# A nanobody against the UPF0102 protein Mflv_4140

The surface this nanobody covered was mainly a strand near the C-terminus of Mflv_4140, a UPF0102 protein from Actinomycetes, together with part of a neighbouring helix. All structures here were modelled, so read every effect on binding as a prediction rather than a measurement.

Target: MTRTDTRAGVGALGEQLAVDYLQGLGLRVLARNWRCRYGELDVVVADDAVQAVVFVEVKTRTTDRFGGVAEAVTPVKVRRLRRLAGLWLSEQDARWESVRLDVVTVRIGQGRSPELTHIEGVG

Starting nanobody: DVQLQASGGGSVQAGGSLRLSCVASQNLSSNVQMGWYRQVPGSQRERVALIRGNYTSYAGSVEGRFTISRDNAKNSIYLQMNNLKPEDSAVYYCRAESGEDYWGQGTQVTVSS

Here is the predicted structure of the unmutated complex.
């Protein structure tokens, strides 16, 4: 085990923090790290109160320089996420009143508590 | 009973800025979720921004333009609204989720094109 965080290890920690946060909001996790031939979805959750399914892209950073939604999820990435969301939905028996794409960014810094920003409804 | 007093609304040209303030009548833990909602007549209230501890959330429509913050010493939350657009015009309400829902009286924001 190294004394420096690897990118894979930091990403896994950030994803877990995002999941903990989403569950703390009362959202129910439906899938994590779902893959198909076109790519992957980081986290899929249900908001049962409003019958919404939410596809959450998780971005983890170790610095303060990560910008807003435009830098985290480009128009190209949003189109890809919508395609992946559609494919995931086609495999489900359940139906939802609405579909939403969200971004969660997590900043993990030495000597500081993690900070999390959640953007609801990108693209 | 928690009372919330919202202020800072007004009229501004598109591209302008405003800062909303919401003062709570008593100390609220940083773990109490607080936030800003907005409403246009005839529509449901829309969630704009939330804050709880080190966690914040924003509607995608305001991301990069609005920033929520909290000053626990002043029992206050703020919403810095930059690059305002006509579609941001609404009554803005603050909310605290402290066992029950507490709402402020609202402050009008009007953005002219």
């Amino acid at each position: 085990m190294t004394r420096t965080d690897t990118r894979a290890g930091v990403g896994a920690l950030g994803e877990q923090l995002a999941v903990d946060y989403l569950q703390g909001l009362g959202l129910r996790v439906l899938a994590r790290n779902w893959r198909c031939r076109y790519g992957e979805l980081d986290v899929v959750v249900a908001d049962d109160a409003v019958q919404a399914v939410v596809f959450v892209e998780v971005k983890t950073r170790t610095t303060d320089r990560f910008g807003g939604v435009a830098e985290a999820v480009t128009p190209v990435k949003v189109r890809r996420l919508r395609r992946l969301a559609g494919l995931w939905l086609s495999e489900q028996d359940a139906r939802w009143e609405s579909v939403r794409l969200d971004v969660v960014t997590v900043r993990i810094g030495q000597g500081r508590s993690p900070e999390l920003t959640h953007i609801e409804g990108v693209g | 009973d928690v009372q919330l007093q919202a202020s800072g609304g007004g009229s501004v040209q598109a591209g302008g800025s405003l800062r909303l303030s919401c003062v709570a009548s008593q100390n609220l833990s940083s773990n109490v979720q607080m936030g800003w909602y907005r409403q246009v007549p005839g529509s449901q209230r829309e969630r704009v921004a939330l804050i709880r501890g080190n966690y914040t959330s924003y509607a995608g429509s305001v991301e990069g333009r609005f920033t929520i913050s909290r000053d626990n010493a002043k029992n206050s939350i703020y919403l810095q609204m930059n690059n305002l657009k006509p579609e941001d015009s609404a009554v803005y309400y603050c909310r605290a989720e402290s066992g029950e829902d507490y709402w402020g009286q609202g402050t009008q924001v009007t953005v002219s094109s």

Numbering is sequential along each chain, not by an antibody scheme. The binder's CDR2 lay along the target strand from E115 to E120, with N54, T56, Y58 and framework G60 hydrogen-bonding backbone to backbone. In the framework, binder R47 formed a salt bridge with target E120, and E63 rested on target V69 and I119.

Substitutions are all in the binder. Each candidate was built on and compared with the baseline, the best design so far, and was discarded unless noted.

## N54F+S57D

N54 lay against target E115 and bonded to the L116 backbone, while S57 touched target H118. The pair yielded a binder predicted to grip far less firmly than the baseline. No reliable pose emerged, and neither substitution could be blamed individually.

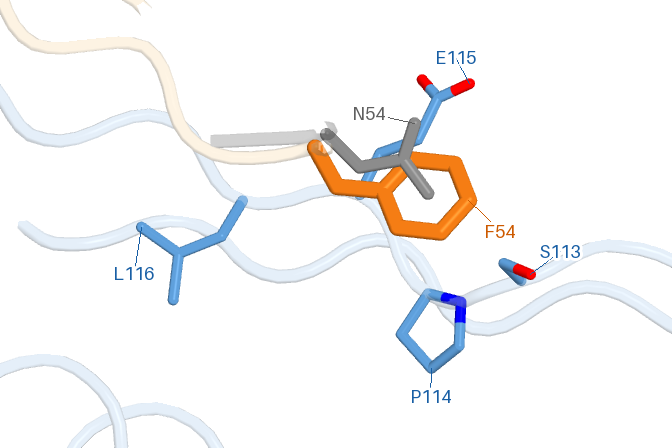
N54F beside target S113 to L116, with the old side chain gray, the new one orange and the target blue. Each close-up shows one of several predicted models, with close polar atoms joined by dashes; the discussion ignores those that don't recur across predictions.

## S57Y

This candidate put a large ring in place of the small serine on target H118. It was predicted to fall far short of the baseline. The model could not place it confidently, leaving the cause open.

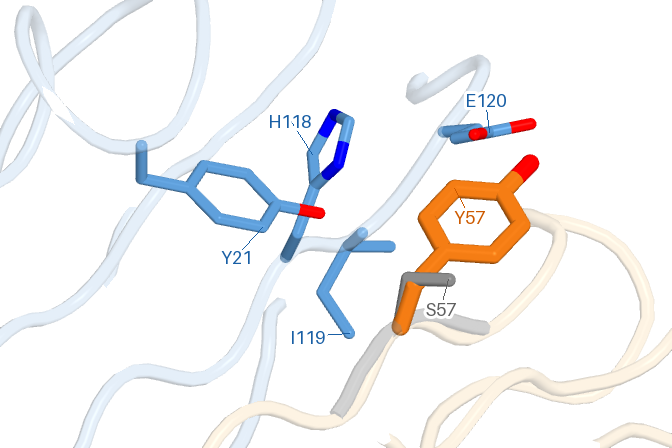
S57Y with target Y21, H118 and E120.

## N54E

The neutral asparagine beside target E115 became an acid. The expected effect on affinity was strongly detrimental. The pose was uncertain, though repulsion between neighbouring glutamates may have contributed.

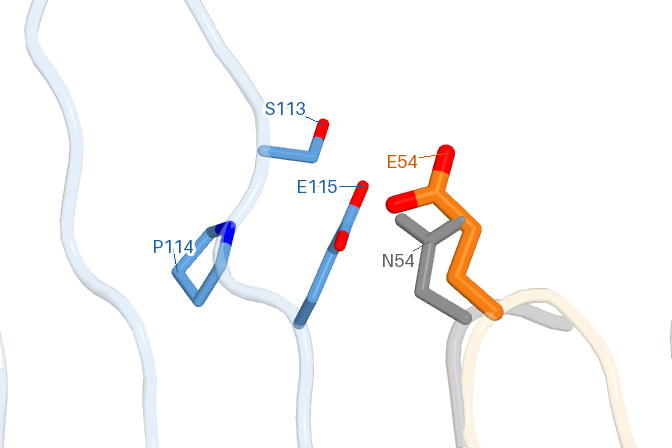
N54E with target S113, P114 and E115.

## R52H+Y58R

R52 only grazed target Y21, whereas Y58 covered target T117 and I119 and bonded to the backbone of H118 and E120. The modelled grip became much weaker. Without a trustworthy pose, the two effects could not be separated.

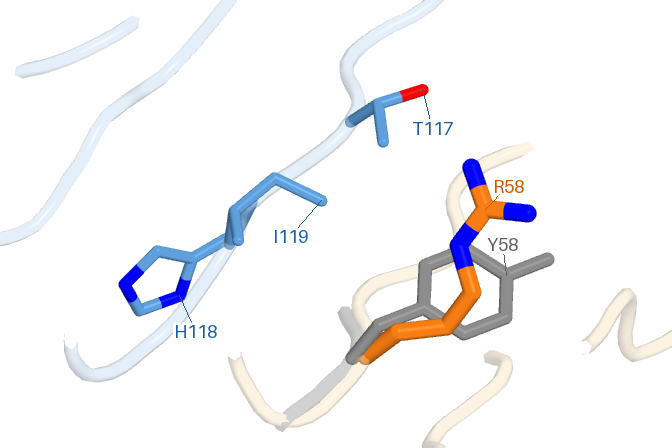
Y58R with target T117, H118 and I119.

## R52H+Y58F

R52, at the fringe of target Y21, again became histidine, while Y58 on T117 and I119 lost only its hydroxyl. The candidate underperformed badly in the prediction and had no dependable pose. With so conservative a change at 58, suspicion fell on the shared R52H, although it was never tested alone.

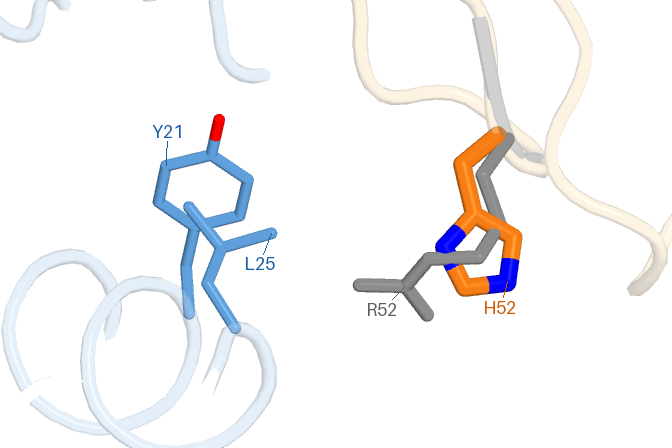
R52H with target Y21 and L25.

## Y55H

Y55 rested on target Y21 and L116, and histidine offered a smaller, more polar ring. The predicted effect on affinity was detrimental. No clear binding mode remained to explain why.

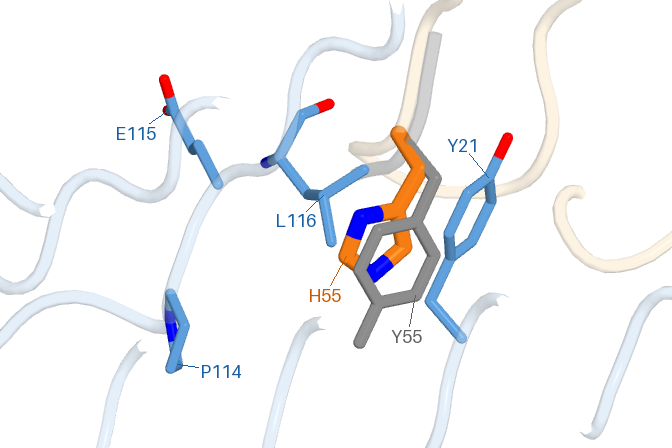
Y55H with target Y21, E115 and L116.

## R52F+S57F

Phenylalanines replaced R52, which brushed target Y21, and S57, which touched H118. The binder was expected to hold on far less firmly. Its placement was unresolved, and either ring could have been responsible.

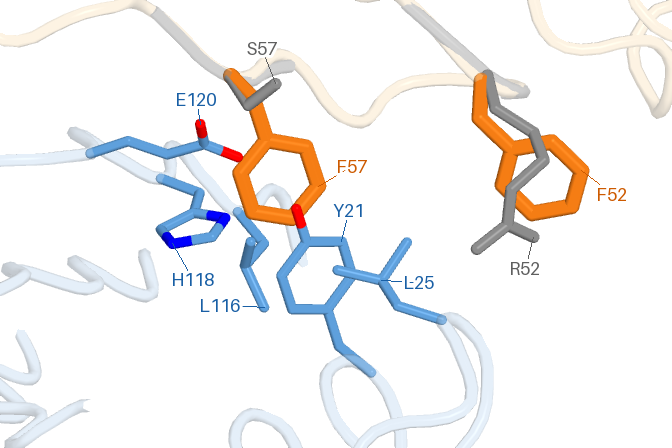
R52F+S57F with target Y21, L25, H118 and E120.

## R52P

Proline replaced the arginine at the edge of target Y21. This candidate was computed to perform far below the baseline, with no settled pose. Since R52 hardly touched the target, its charge or its support of CDR2 may have been what mattered.

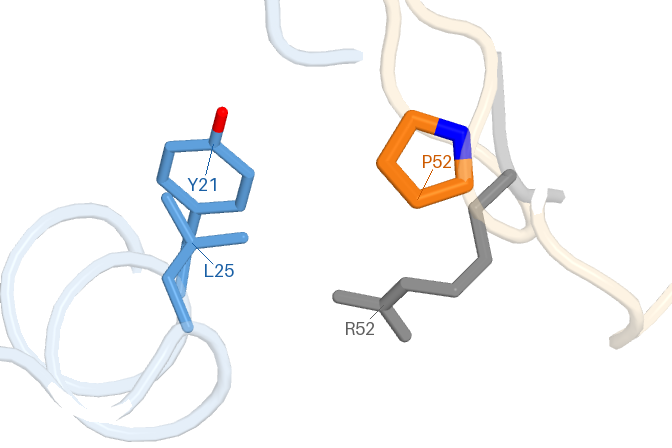
R52P with target Y21 and L25.

## S57N

The serine against target H118 became a somewhat larger amide. Predicted affinity suffered heavily. Staying polar did not preserve a confident pose.

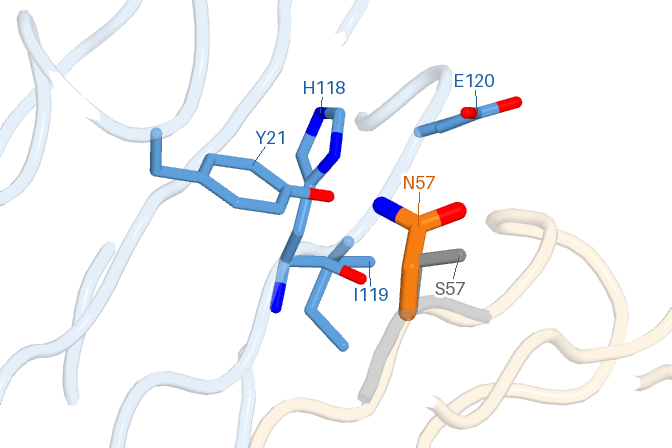
S57N with target Y21, H118 and E120.

## S57A

Alanine simply removed the serine hydroxyl near target H118. The predicted hold was much looser, and the pose doubtful. Crowding could hardly explain this, so the starting interface may have been easy to upset.

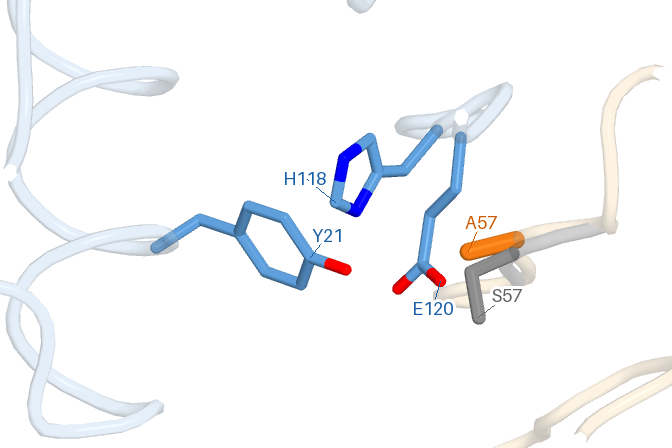
S57A with target Y21, H118 and E120.

## R52Y

Tyrosine took over the arginine's glancing position by target Y21. The candidate trailed the baseline widely in the prediction and could not be placed reliably. Every replacement here had removed a positive charge, a possible common cause.

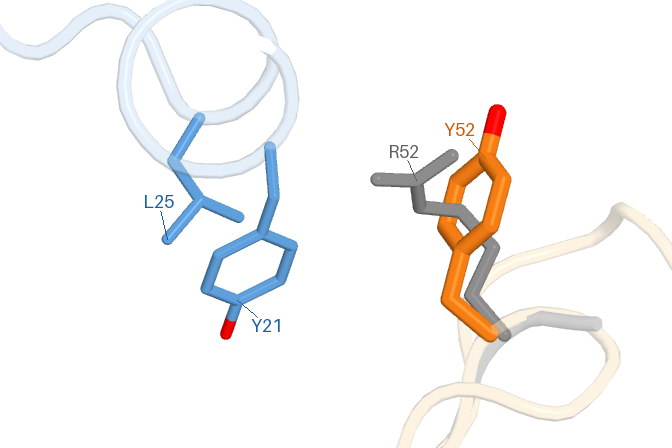
R52Y with target Y21 and L25.

## Y55L

Leucine replaced the ring lying on target Y21 and L116. The computed effect on affinity was severely detrimental. No credible pose was found, and hydrophobicity alone apparently did not suffice here.

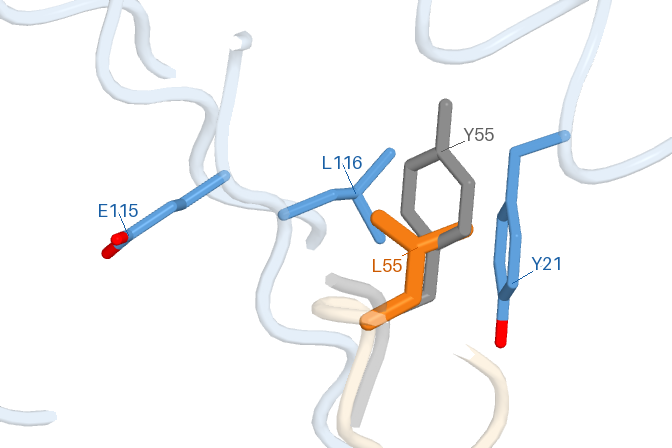
Y55L with target Y21, E115 and L116.

## E100R

Binder E100, in CDR3, had no persistent contact with the target. Reversing its charge yielded a binder predicted to grip more firmly, and this became the baseline. The arginine had no lasting contact either, so the contacts did not explain the gain. An effect on overall charge or loop conformation was possible.

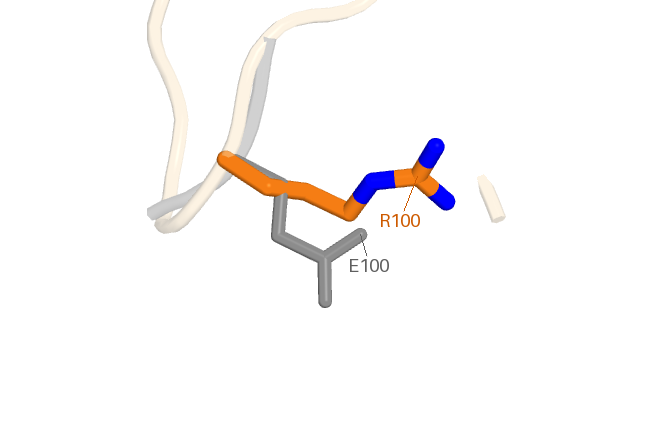
E100R, with no target residue near enough to draw.

## S57K

With E100R in place, lysine replaced the serine on target H118. The candidate was predicted to underperform the new baseline by a wide margin. Its pose was unreliable, despite the prospect of pairing with nearby target E120.

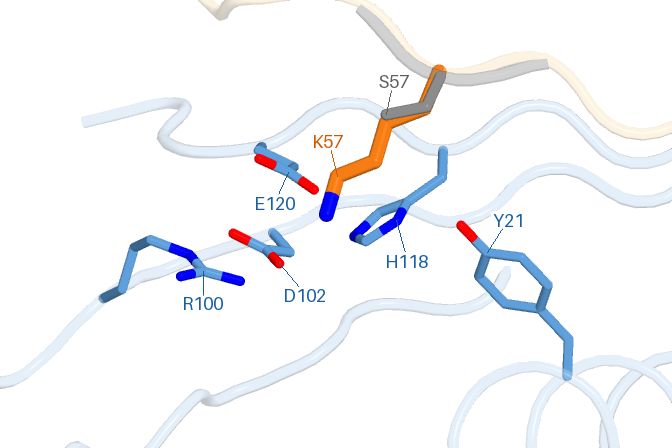
S57K with the target's Y21, R100, D102, H118 and E120.

## T56K+S57Y

In this baseline, T56 bonded to the backbone of target L116 and H118 and also hydrogen-bonded to T117, while S57 touched H118. The expected effect on affinity was beneficial, and both substitutions were carried forward.

K56 kept the backbone bonds but lost the bond to T117. Y57 lay across H118 and E120 and hydrogen-bonded to E120, plausibly broadening the interface. Yet S57Y alone had fared very poorly on the starting design, so its value seemed to depend on T56K, E100R or both. Neither member of the pair could take sole credit.

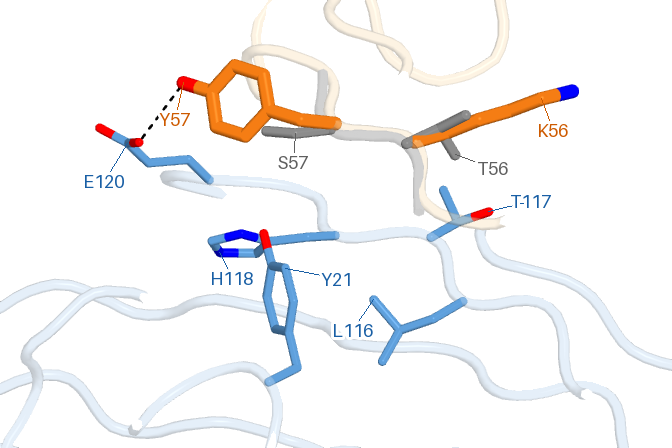
T56K+S57Y with target L116, T117, H118 and E120.

## Y55Q

Y55, by now resting only on target L116, became glutamine. The modelled grip tightened, and Y55Q joined the baseline. Q55 lay against target Y21 instead. A flexible amide may have suited that partly polar ring, although histidine and leucine had been tried on a different baseline and were not directly comparable.

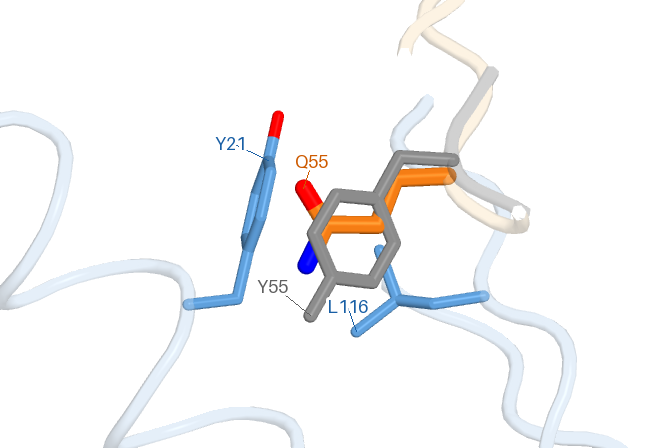
Y55Q with target Y21 and L116.

## Y58R

Arginine replaced the ring covering target T117 and I119. The candidate was predicted to perform far worse than the baseline. R58 retained the backbone bonds to H118 and E120 and still touched I119, but lost T117. A flexible, charged chain probably covered this largely nonpolar patch less well than a flat ring.

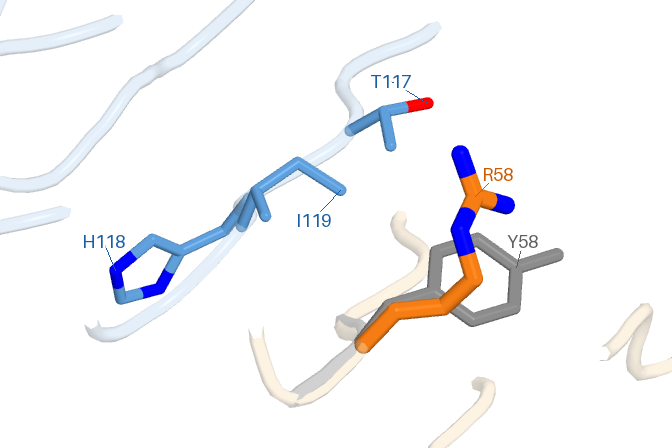
Y58R with target T117, H118 and I119.

## Y58F

The same ring on target T117 and I119 now lost just its hydroxyl. Essentially no effect on affinity was expected, and the baseline kept tyrosine. F58 preserved both packing contacts and the backbone bonds, suggesting that the ring did the work and that R52H had been the earlier pair's problem.

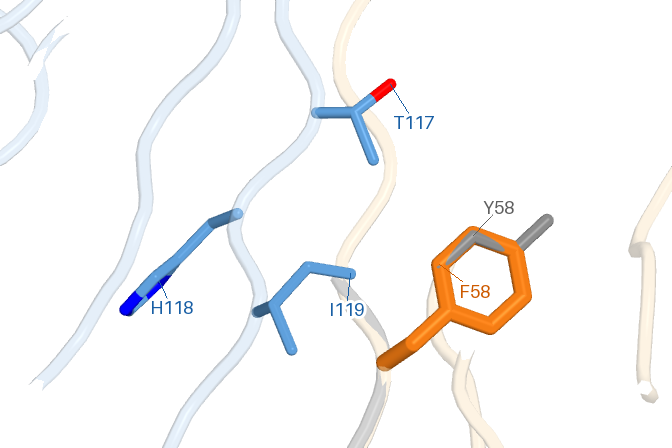
Y58F with target T117, H118 and I119.

## Y57R

Y57 lay on target H118 and E120 and hydrogen-bonded to the latter. Arginine yielded a binder predicted to grip less firmly, and tyrosine stayed. R57 touched both residues and formed a salt bridge with E120. That glutamate was already paired with binder R47, so a second positive charge may not have repaid the loss of the ring.

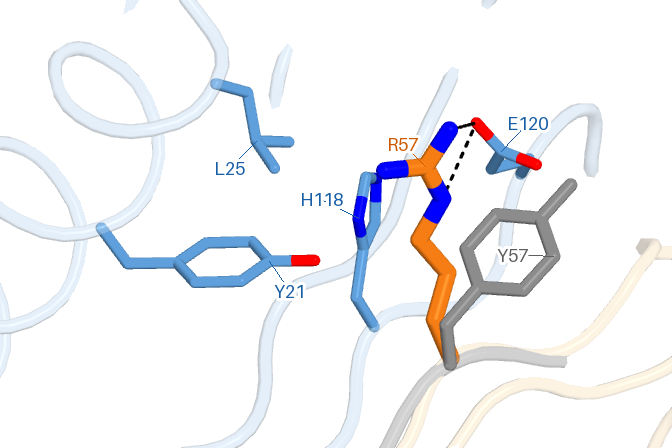
Y57R with target Y21, H118 and E120.

## Y55Q+T56K+Y57 and E100R together

The best design carried Y55Q, T56K, S57Y and E100R. Its predicted binding was far better than that of the start, and its modelled interface was confident.

Final nanobody: DVQLQASGGGSVQAGGSLRLSCVASQNLSSNVQMGWYRQVPGSQRERVALIRGNQKYYAGSVEGRFTISRDNAKNSIYLQMNNLKPEDSAVYYCRAESGRDYWGQGTQVTVSS

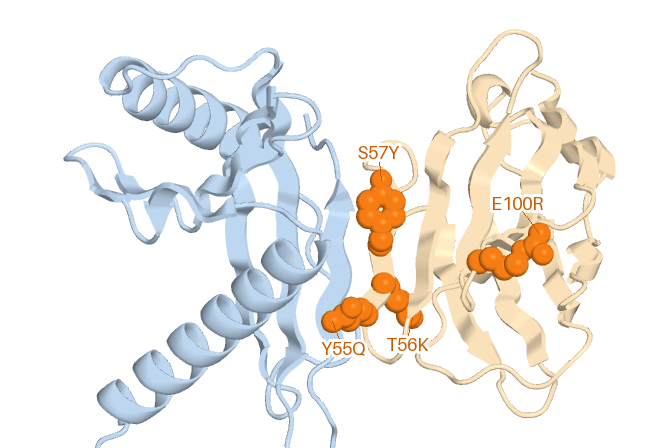
The final complex, target pale blue and binder pale orange, with the substituted side chains as orange spheres.

The predictions favored a binder that paired its backbone with target L116, H118 and E120 through positions 54, 56, 58 and 60, with R47 meeting E120 and E63 resting on I119. Position 58 needed an aromatic ring over T117 and I119, either tyrosine or phenylalanine. Tyrosine at 57 suited H118 and E120 in the company of K56 and R100. Glutamine at 55 suited target Y21, and arginine was preferred to glutamate at binder position 100 despite making no steady contact.

They argued against replacing R52, putting an acid at 54 beside E115, using histidine or leucine at 55, changing S57 on its own, or trading the rings at 57 and 58 for arginine, even when that gained a salt bridge.